# Fitting a nanobody to a DUF971 protein

A cysteine sits beside a proline, just where a loop turns into a helix, on the DUF971 domain-containing protein from Chloroflexota. That corner was part of the site for a 119-residue nanobody. Nothing here was measured: structures and binding effects alike were computational predictions.

Target sequence: MTTDQKQTPLDIAIDLKQSEVRIKWQDGHTSVYALDFLRKNCPCALCEEERKKAEATPMYVMSPDLANALGELDPSRPAEKVGQYALQFFWTDGHRSGIYTYAYLRQLG

Starting nanobody: QVQLVESGGGLVQAGGSLRLSCTASGRSFSTAEAAWFRQAPGKEREFLATVEWLTDTTYYMDSVKGRFTISRDKGKNTVYLQMDSLKPEDTAVYYCTAKDLSPPWPRYWGQGTQVTVSS

Predicted structure:
Amino acid sequence: MTTDQKQTPLDIAIDLKQSEVRIKWQDGHTSVYALDFLRKNCPCALCEEERKKAEATPMYVMSPDLANALGELDPSRPAEKVGQYALQFFWTDGHRSGIYTYAYLRQLG
Amino acid sequence: QVQLVESGGGLVQAGGSLRLSCTASGRSFSTAEAAWFRQAPGKEREFLATVEWLTDTTYYMDSVKGRFTISRDKGKNTVYLQMDSLKPEDTAVYYCTAKDLSPPWPRYWGQGTQVTVSS
Repeated sequence: MTTDQKQTPLDIAIDLKQSEVRIKWQDGHTSVYALDFLRKNCPCALCEEERKKAEATPMYVMSPDLANALGELDPSRPAEKVGQYALQFFWTDGHRSGIYTYAYLRQLG
Repeated sequence: QVQLVESGGGLVQAGGSLRLSCTASGRSFSTAEAAWFRQAPGKEREFLATVEWLTDTTYYMDSVKGRFTISRDKGKNTVYLQMDSLKPEDTAVYYCTAKDLSPPWPRYWGQGTQVTVSS
């Protein structure tokens, strides 16, 4: 299996009822992600910095914006493809800046 | 090695404006997302604004919303921070950061540029 096949989605399903995203990859693997897990792992600069602080300082208290993140998507527009390489999710807390590359998603699960 | 370089910092009076720029030094790369942070003396580095490169989707912290504008020039692979209505509490070192679109998707940080807002 090539790296390209492991990171090429064949099917992407967003199940708002089950609060999960499922991706079937070209190499035959299927990833299932809970929405709250995806939100906590947002790759944007803000979320990366907050996780870095929490890792470096175990008593770190998250900013209110992240502490109140619910892991819920806009039901009218939950996500969009970004080029051929990523997904952008539209969280109800207004957070939309994270670009989840397919390679990142595959690394997550 | 990739190094982001901020420019446009300096001394400005309260109520004034500055425009910060950020571009890569060394190896060029395609940007997935870029952001601005700042760190005031004795404080933690804080997030200000971010822009997604392809869709131009932006997000701002409330403390700067309406006063600061993040933008990018895809042709120059450059991100900007327009800072208006500056206050003394905006005094800080301002850092840009960008996520490389190419595997393994590293995040780069600049060395920072000083912005000083006098009363």

Numbering runs sequentially along each chain, with no antibody scheme. Each design was built on the best design so far and compared with it. Mutated positions always belong to the binder.

## CDR1 and CDR2 at the start of the helix

Relative to the start, E to P at position 33 seemed to strongly disfavor complex formation in the predictions. The glutamate had rested against the target's C44 and A45, hydrogen bonding to A45's backbone. Proline cannot reproduce that bond and constrains the loop, possibly explaining why no reliable pose emerged.

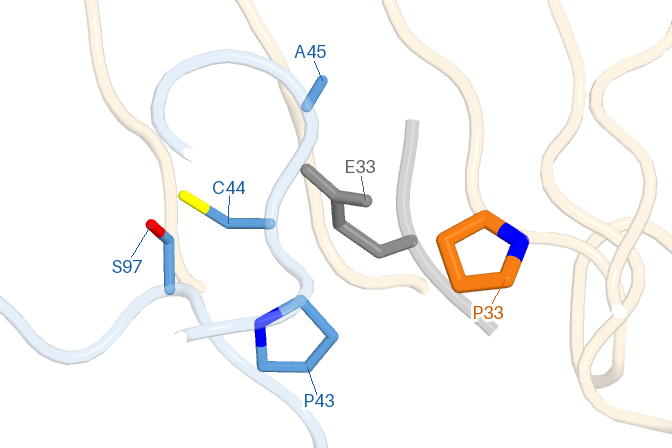
E to P at position 33 near target C44 and A45, with the old side chain gray, the new one orange and target residues blue. Dashes in these pictures mark polar contacts in a single prediction; the text counts only contacts that most of the models share.

Introducing Y to W at position 59 kept predicted affinity about level. Tyrosine had grazed the target's L46 and D65. The larger ring settled against L46, without evident benefit.

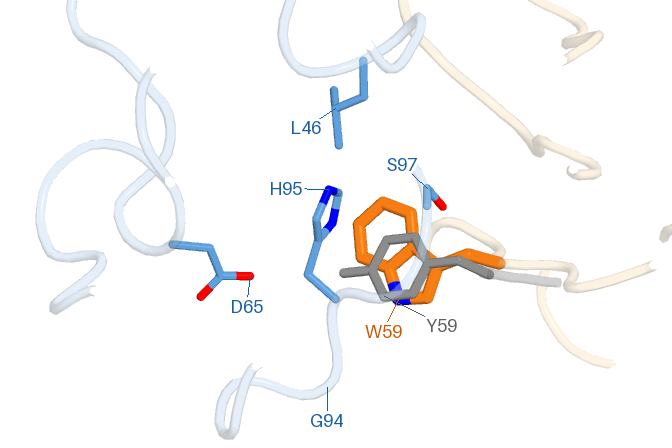
Y to W at position 59 near target L46 and D65.

For E to M at position 33 with T to S at position 55, the computed binding outlook was strongly negative. Methionine lacks the carboxylate that had met the target's A45 backbone, while the threonine had only brushed Q88. That pointed toward position 33, but the pose was too uncertain to show new contacts, and neither mutation was tried alone.

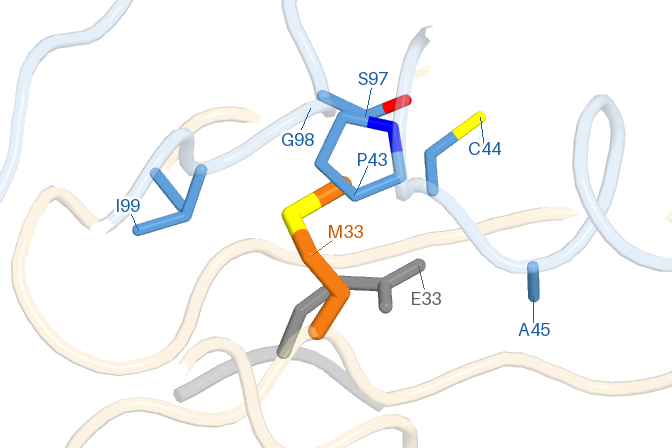
E to M at position 33, laid onto the earlier design's pose, near target C44 and A45.

## CDR3 beside the target's T101

W to E at position 105 seemed to favor the modelled complex. Tryptophan had leaned on the target's A103, whereas glutamate lay against T101 and hydrogen bonded to it. A polar partner for that hydroxyl apparently suited the spot better than a bulky ring. This became the best design so far, and E105 was carried forward.

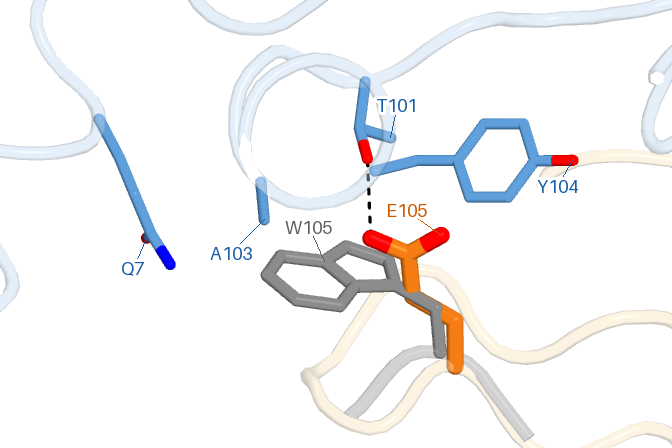
W to E at position 105 near target T101 and A103.

## The flank of CDR2

Introducing Y to T at position 59 left predicted affinity much the same. Tyrosine, by now packed against the target's L46, gave way to a threonine that only skimmed S97. Elsewhere, the binder's K99 gained a hydrogen bond to the target's P43 backbone.

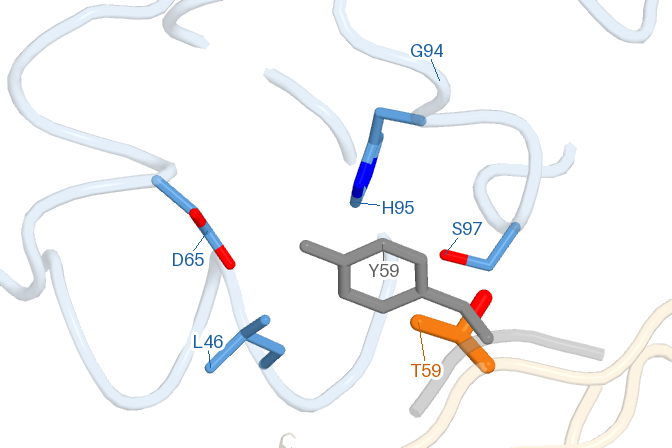
Y to T at position 59 near target L46 and S97.

The computed outlook for Y to N at position 59 was likely neutral. Asparagine also gave up the target's L46 and just reached S97. With large and small residues faring alike, this packing appeared dispensable.

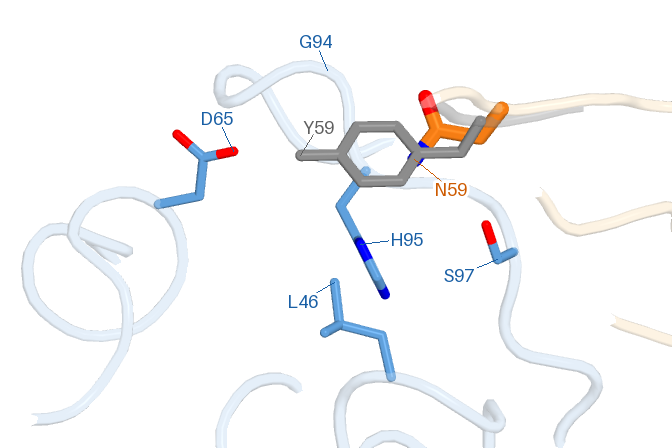
Y to N at position 59 near target L46 and S97.

T to S at position 57 seemed to leave modelled complex formation unaffected. Threonine had hydrogen bonded to the target's Q88 and lain against R96. Serine hardly met either, and the binder's E33 slipped off C44, yet these losses carried no clear cost.

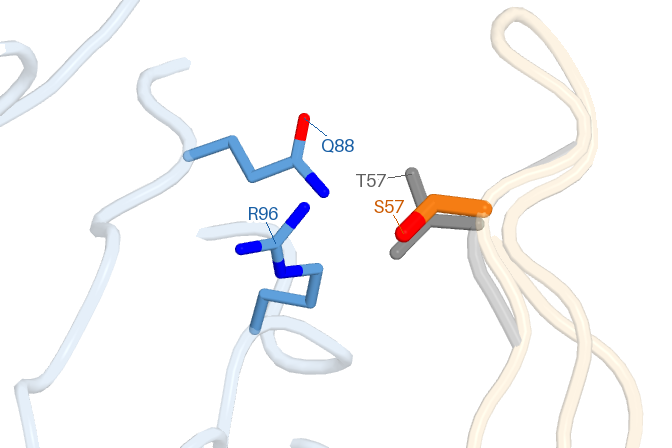
T to S at position 57 near target Q88 and R96.

## CDR3 between the helix and the strands

Introducing K to N at position 99 lowered predicted affinity. Lysine had formed a salt bridge with the target's E48, but the short, neutral asparagine found no lasting partner. The binder's E105 also lost its packing on T101. Reach, charge or both may have mattered.

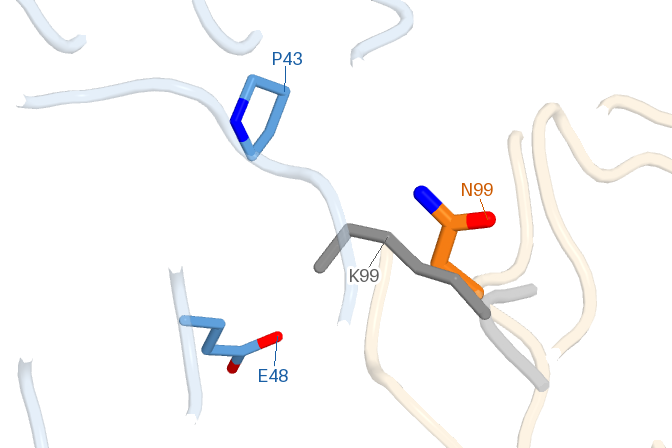
K to N at position 99 near target P43 and E48.

For L to V at position 101, the computed outlook was likely neutral. Both hydrophobic side chains sat against the target's Y85, so the smaller one apparently sufficed. The binder's E52 and L54 picked up contacts without an overall gain.

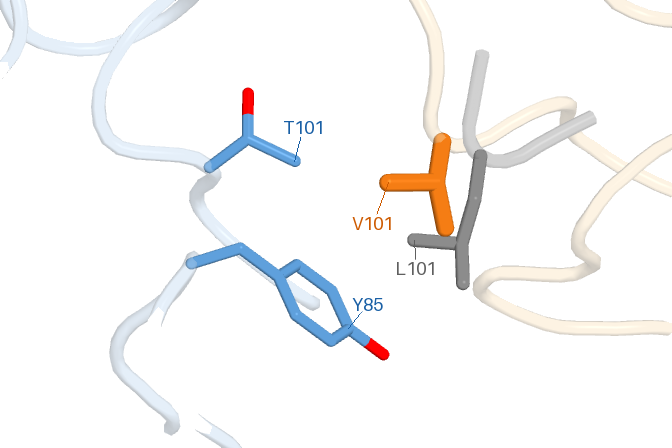
L to V at position 101 near target Y85.

Together, Y to N at position 59 and R to K at position 107 seemed to disfavor the modelled complex. Arginine had packed along the target's A45 and E48, salt bridged to E48 and hydrogen bonded to the P43 backbone. Lysine kept only the bridge and sat near the like-charged K52, while the binder's K99 lost its own bridge. N59 loosened contact with L46 but had been harmless alone, making lysine the likelier cause.

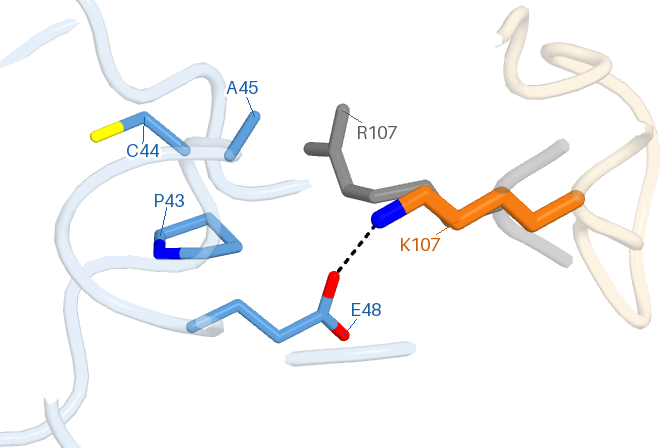
R to K at position 107 near target P43, A45 and E48.

Introducing L to M at position 101 and R to M at position 107 reduced predicted affinity. M101 still met the target's Y85. M107 preserved the packing on A45 and E48 but neither the salt bridge nor the backbone bond, suggesting that bulk was not enough, though the mutations were not separated.

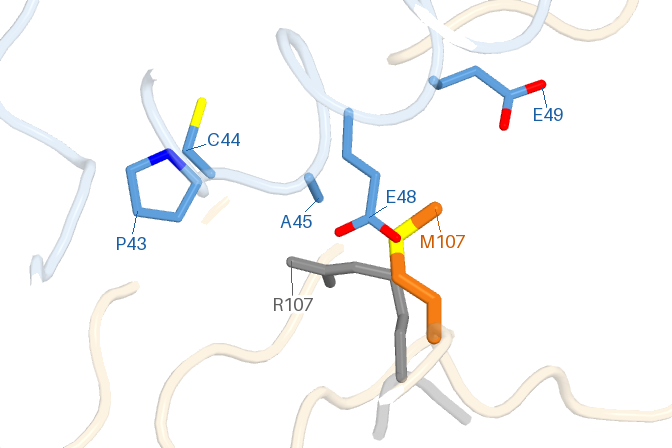
R to M at position 107 near target P43, A45 and E48.

The computed outlook for K to R at position 99 was likely neutral. Arginine traded the bridge to the target's E48 for packing on P43 and a hydrogen bond to the I99 backbone. A long, basic residue here could apparently manage without that bridge.

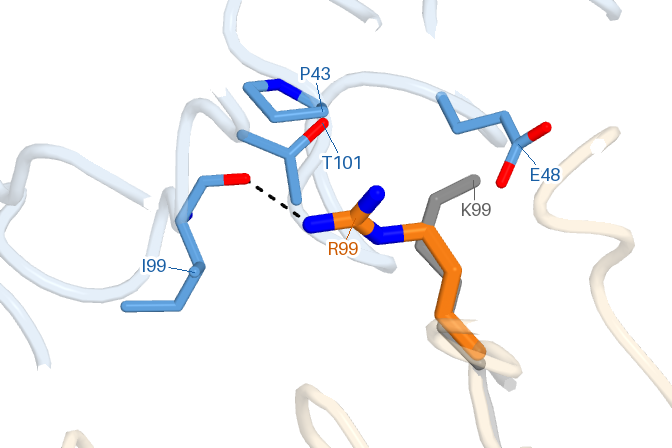
K to R at position 99 near target P43, E48 and I99.

L to R at position 101 with R to L at position 107 seemed to disfavor the modelled complex. R101 stayed against the target's Y85 and added a hydrogen bond, but L107 retained only A45, leaving E48 and P43. The binder's T57 also let go of Q88 and R96. The loss at 107 was a plausible, unproven cause.

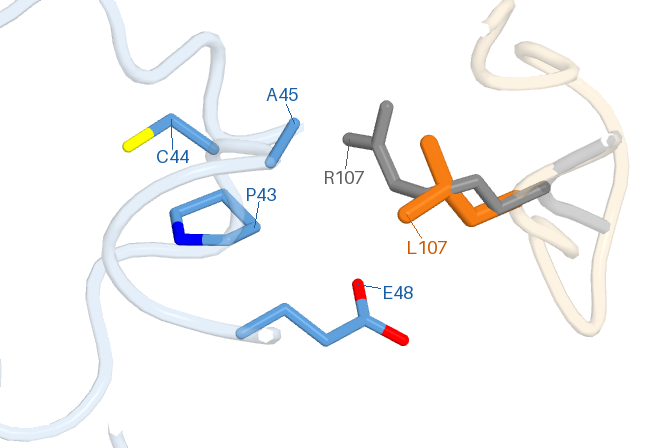
R to L at position 107 near target P43, A45 and E48.

Introducing E to Q at position 105 and R to E at position 107 cut predicted affinity sharply. Glutamine lost the hydrogen bond to the target's T101. E107 bridged to K52 but put a negative charge beside E48, arginine's former partner. Both the lost bond and the repulsion may have contributed.

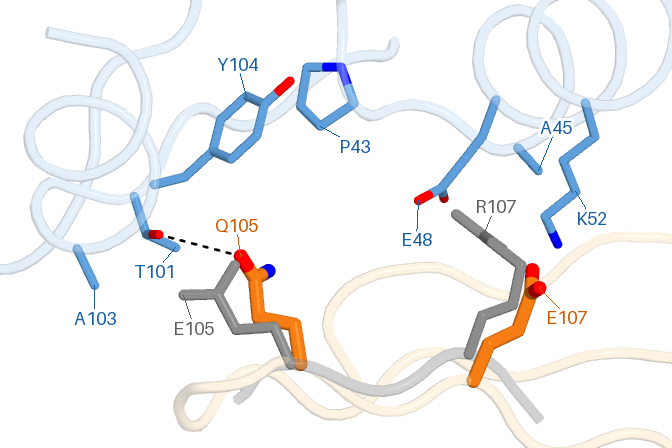
R to E at position 107 and E to Q at position 105 near target E48, K52 and T101.

For R to Q at position 107 alone, the computed outlook was likely negative. Glutamine only brushed the target's A45 and E48, with no salt bridge or bond to P43. New contacts from the binder's E52 and K99 did not compensate. This isolated arginine's value, probably a combination of charge and reach.

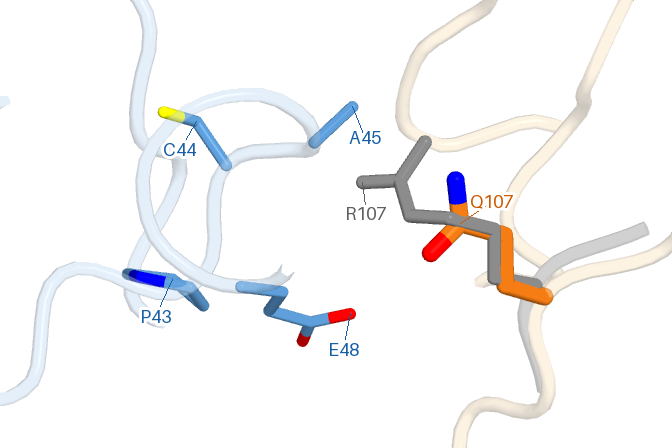
R to Q at position 107 near target P43, A45 and E48.

## Around the target's I99

E to D at position 33 with E to R at position 52 seemed to disfavor the modelled complex. The shorter aspartate scarcely reached the target's C44 and A45 and lost the backbone bond. R52 kept the packing on I99 and added Q88 and S97, but the binder's L54 and T57 lost their contacts. Either mutation could have been responsible.

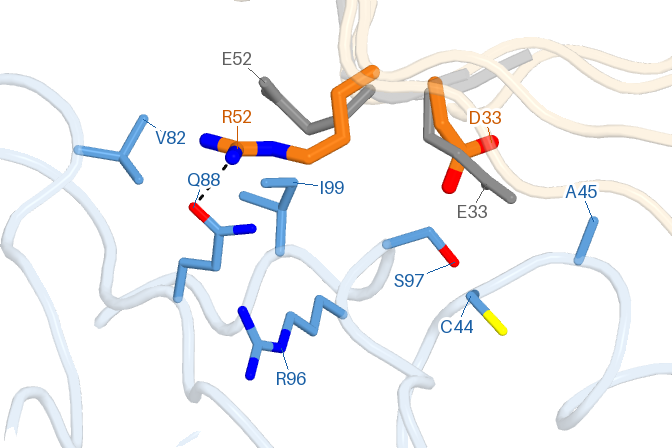
E to R at position 52 and E to D at position 33 near target C44, A45, Q88 and I99.

Introducing A to L at position 32 raised predicted affinity. Alanine had hardly reached the target's I99, whereas leucine nestled against I99 and T101, plausibly burying more hydrophobic surface. The binder's T55 gained contact with V82, and K99 replaced R107 in bonding to the P43 backbone. L32 joined E105 in the best design so far.

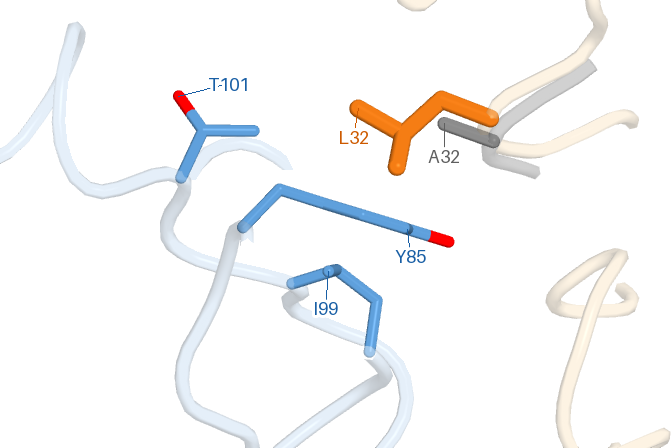
A to L at position 32 near target I99 and T101.

For E to N at position 52 with T to K at position 97, the computed outlook was likely positive. Asparagine kept the packing on the target's I99 while removing a charge from beside it. Threonine had only grazed A45, but lysine formed a salt bridge with E48 as the binder's K99 lost its own. The binder's F47, M61 and P103 gained packing, while L32 left T101 and F37 left A45. Both mutations were kept, and neither could be credited alone.

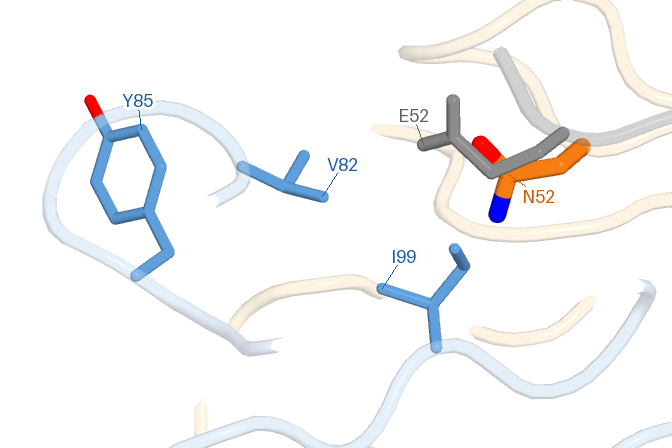
E to N at position 52 near target V82, Y85 and I99.

## What the target wants

The best design overall carried L32, N52, K97 and E105. Its predicted binding was far better than the start's, with a confidently modelled interface.

Final nanobody: QVQLVESGGGLVQAGGSLRLSCTASGRSFSTLEAAWFRQAPGKEREFLATVNWLTDTTYYMDSVKGRFTISRDKGKNTVYLQMDSLKPEDTAVYYCKAKDLSPPEPRYWGQGTQVTVSS

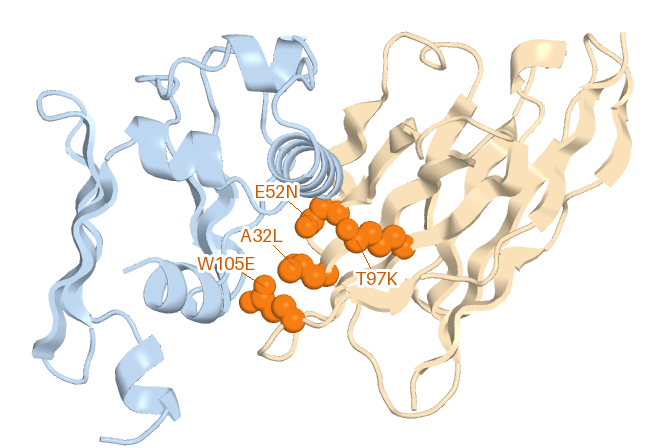
The final complex, with the target pale blue, the binder pale orange and side chains that differ from the start as orange spheres.

The predictions favor long, basic side chains around the target's E48 and P43: arginine at binder position 107, lysine or arginine at 99, and possibly lysine at 97. They favor glutamate at 33 against the A45 backbone, glutamate at 105 beside T101, and leucine at 32 on I99, where N52 also fitted. Leucine or valine served at 101 against Y85, while 57 and 59 tolerated the substitutions tried.

They argue against shortening 99 to asparagine or replacing E33 or R107. Every design that changed either of those two fared worse, though most carried another mutation. Above all, they discourage proline at 33 and, less certainly, an acidic residue facing the target's E48.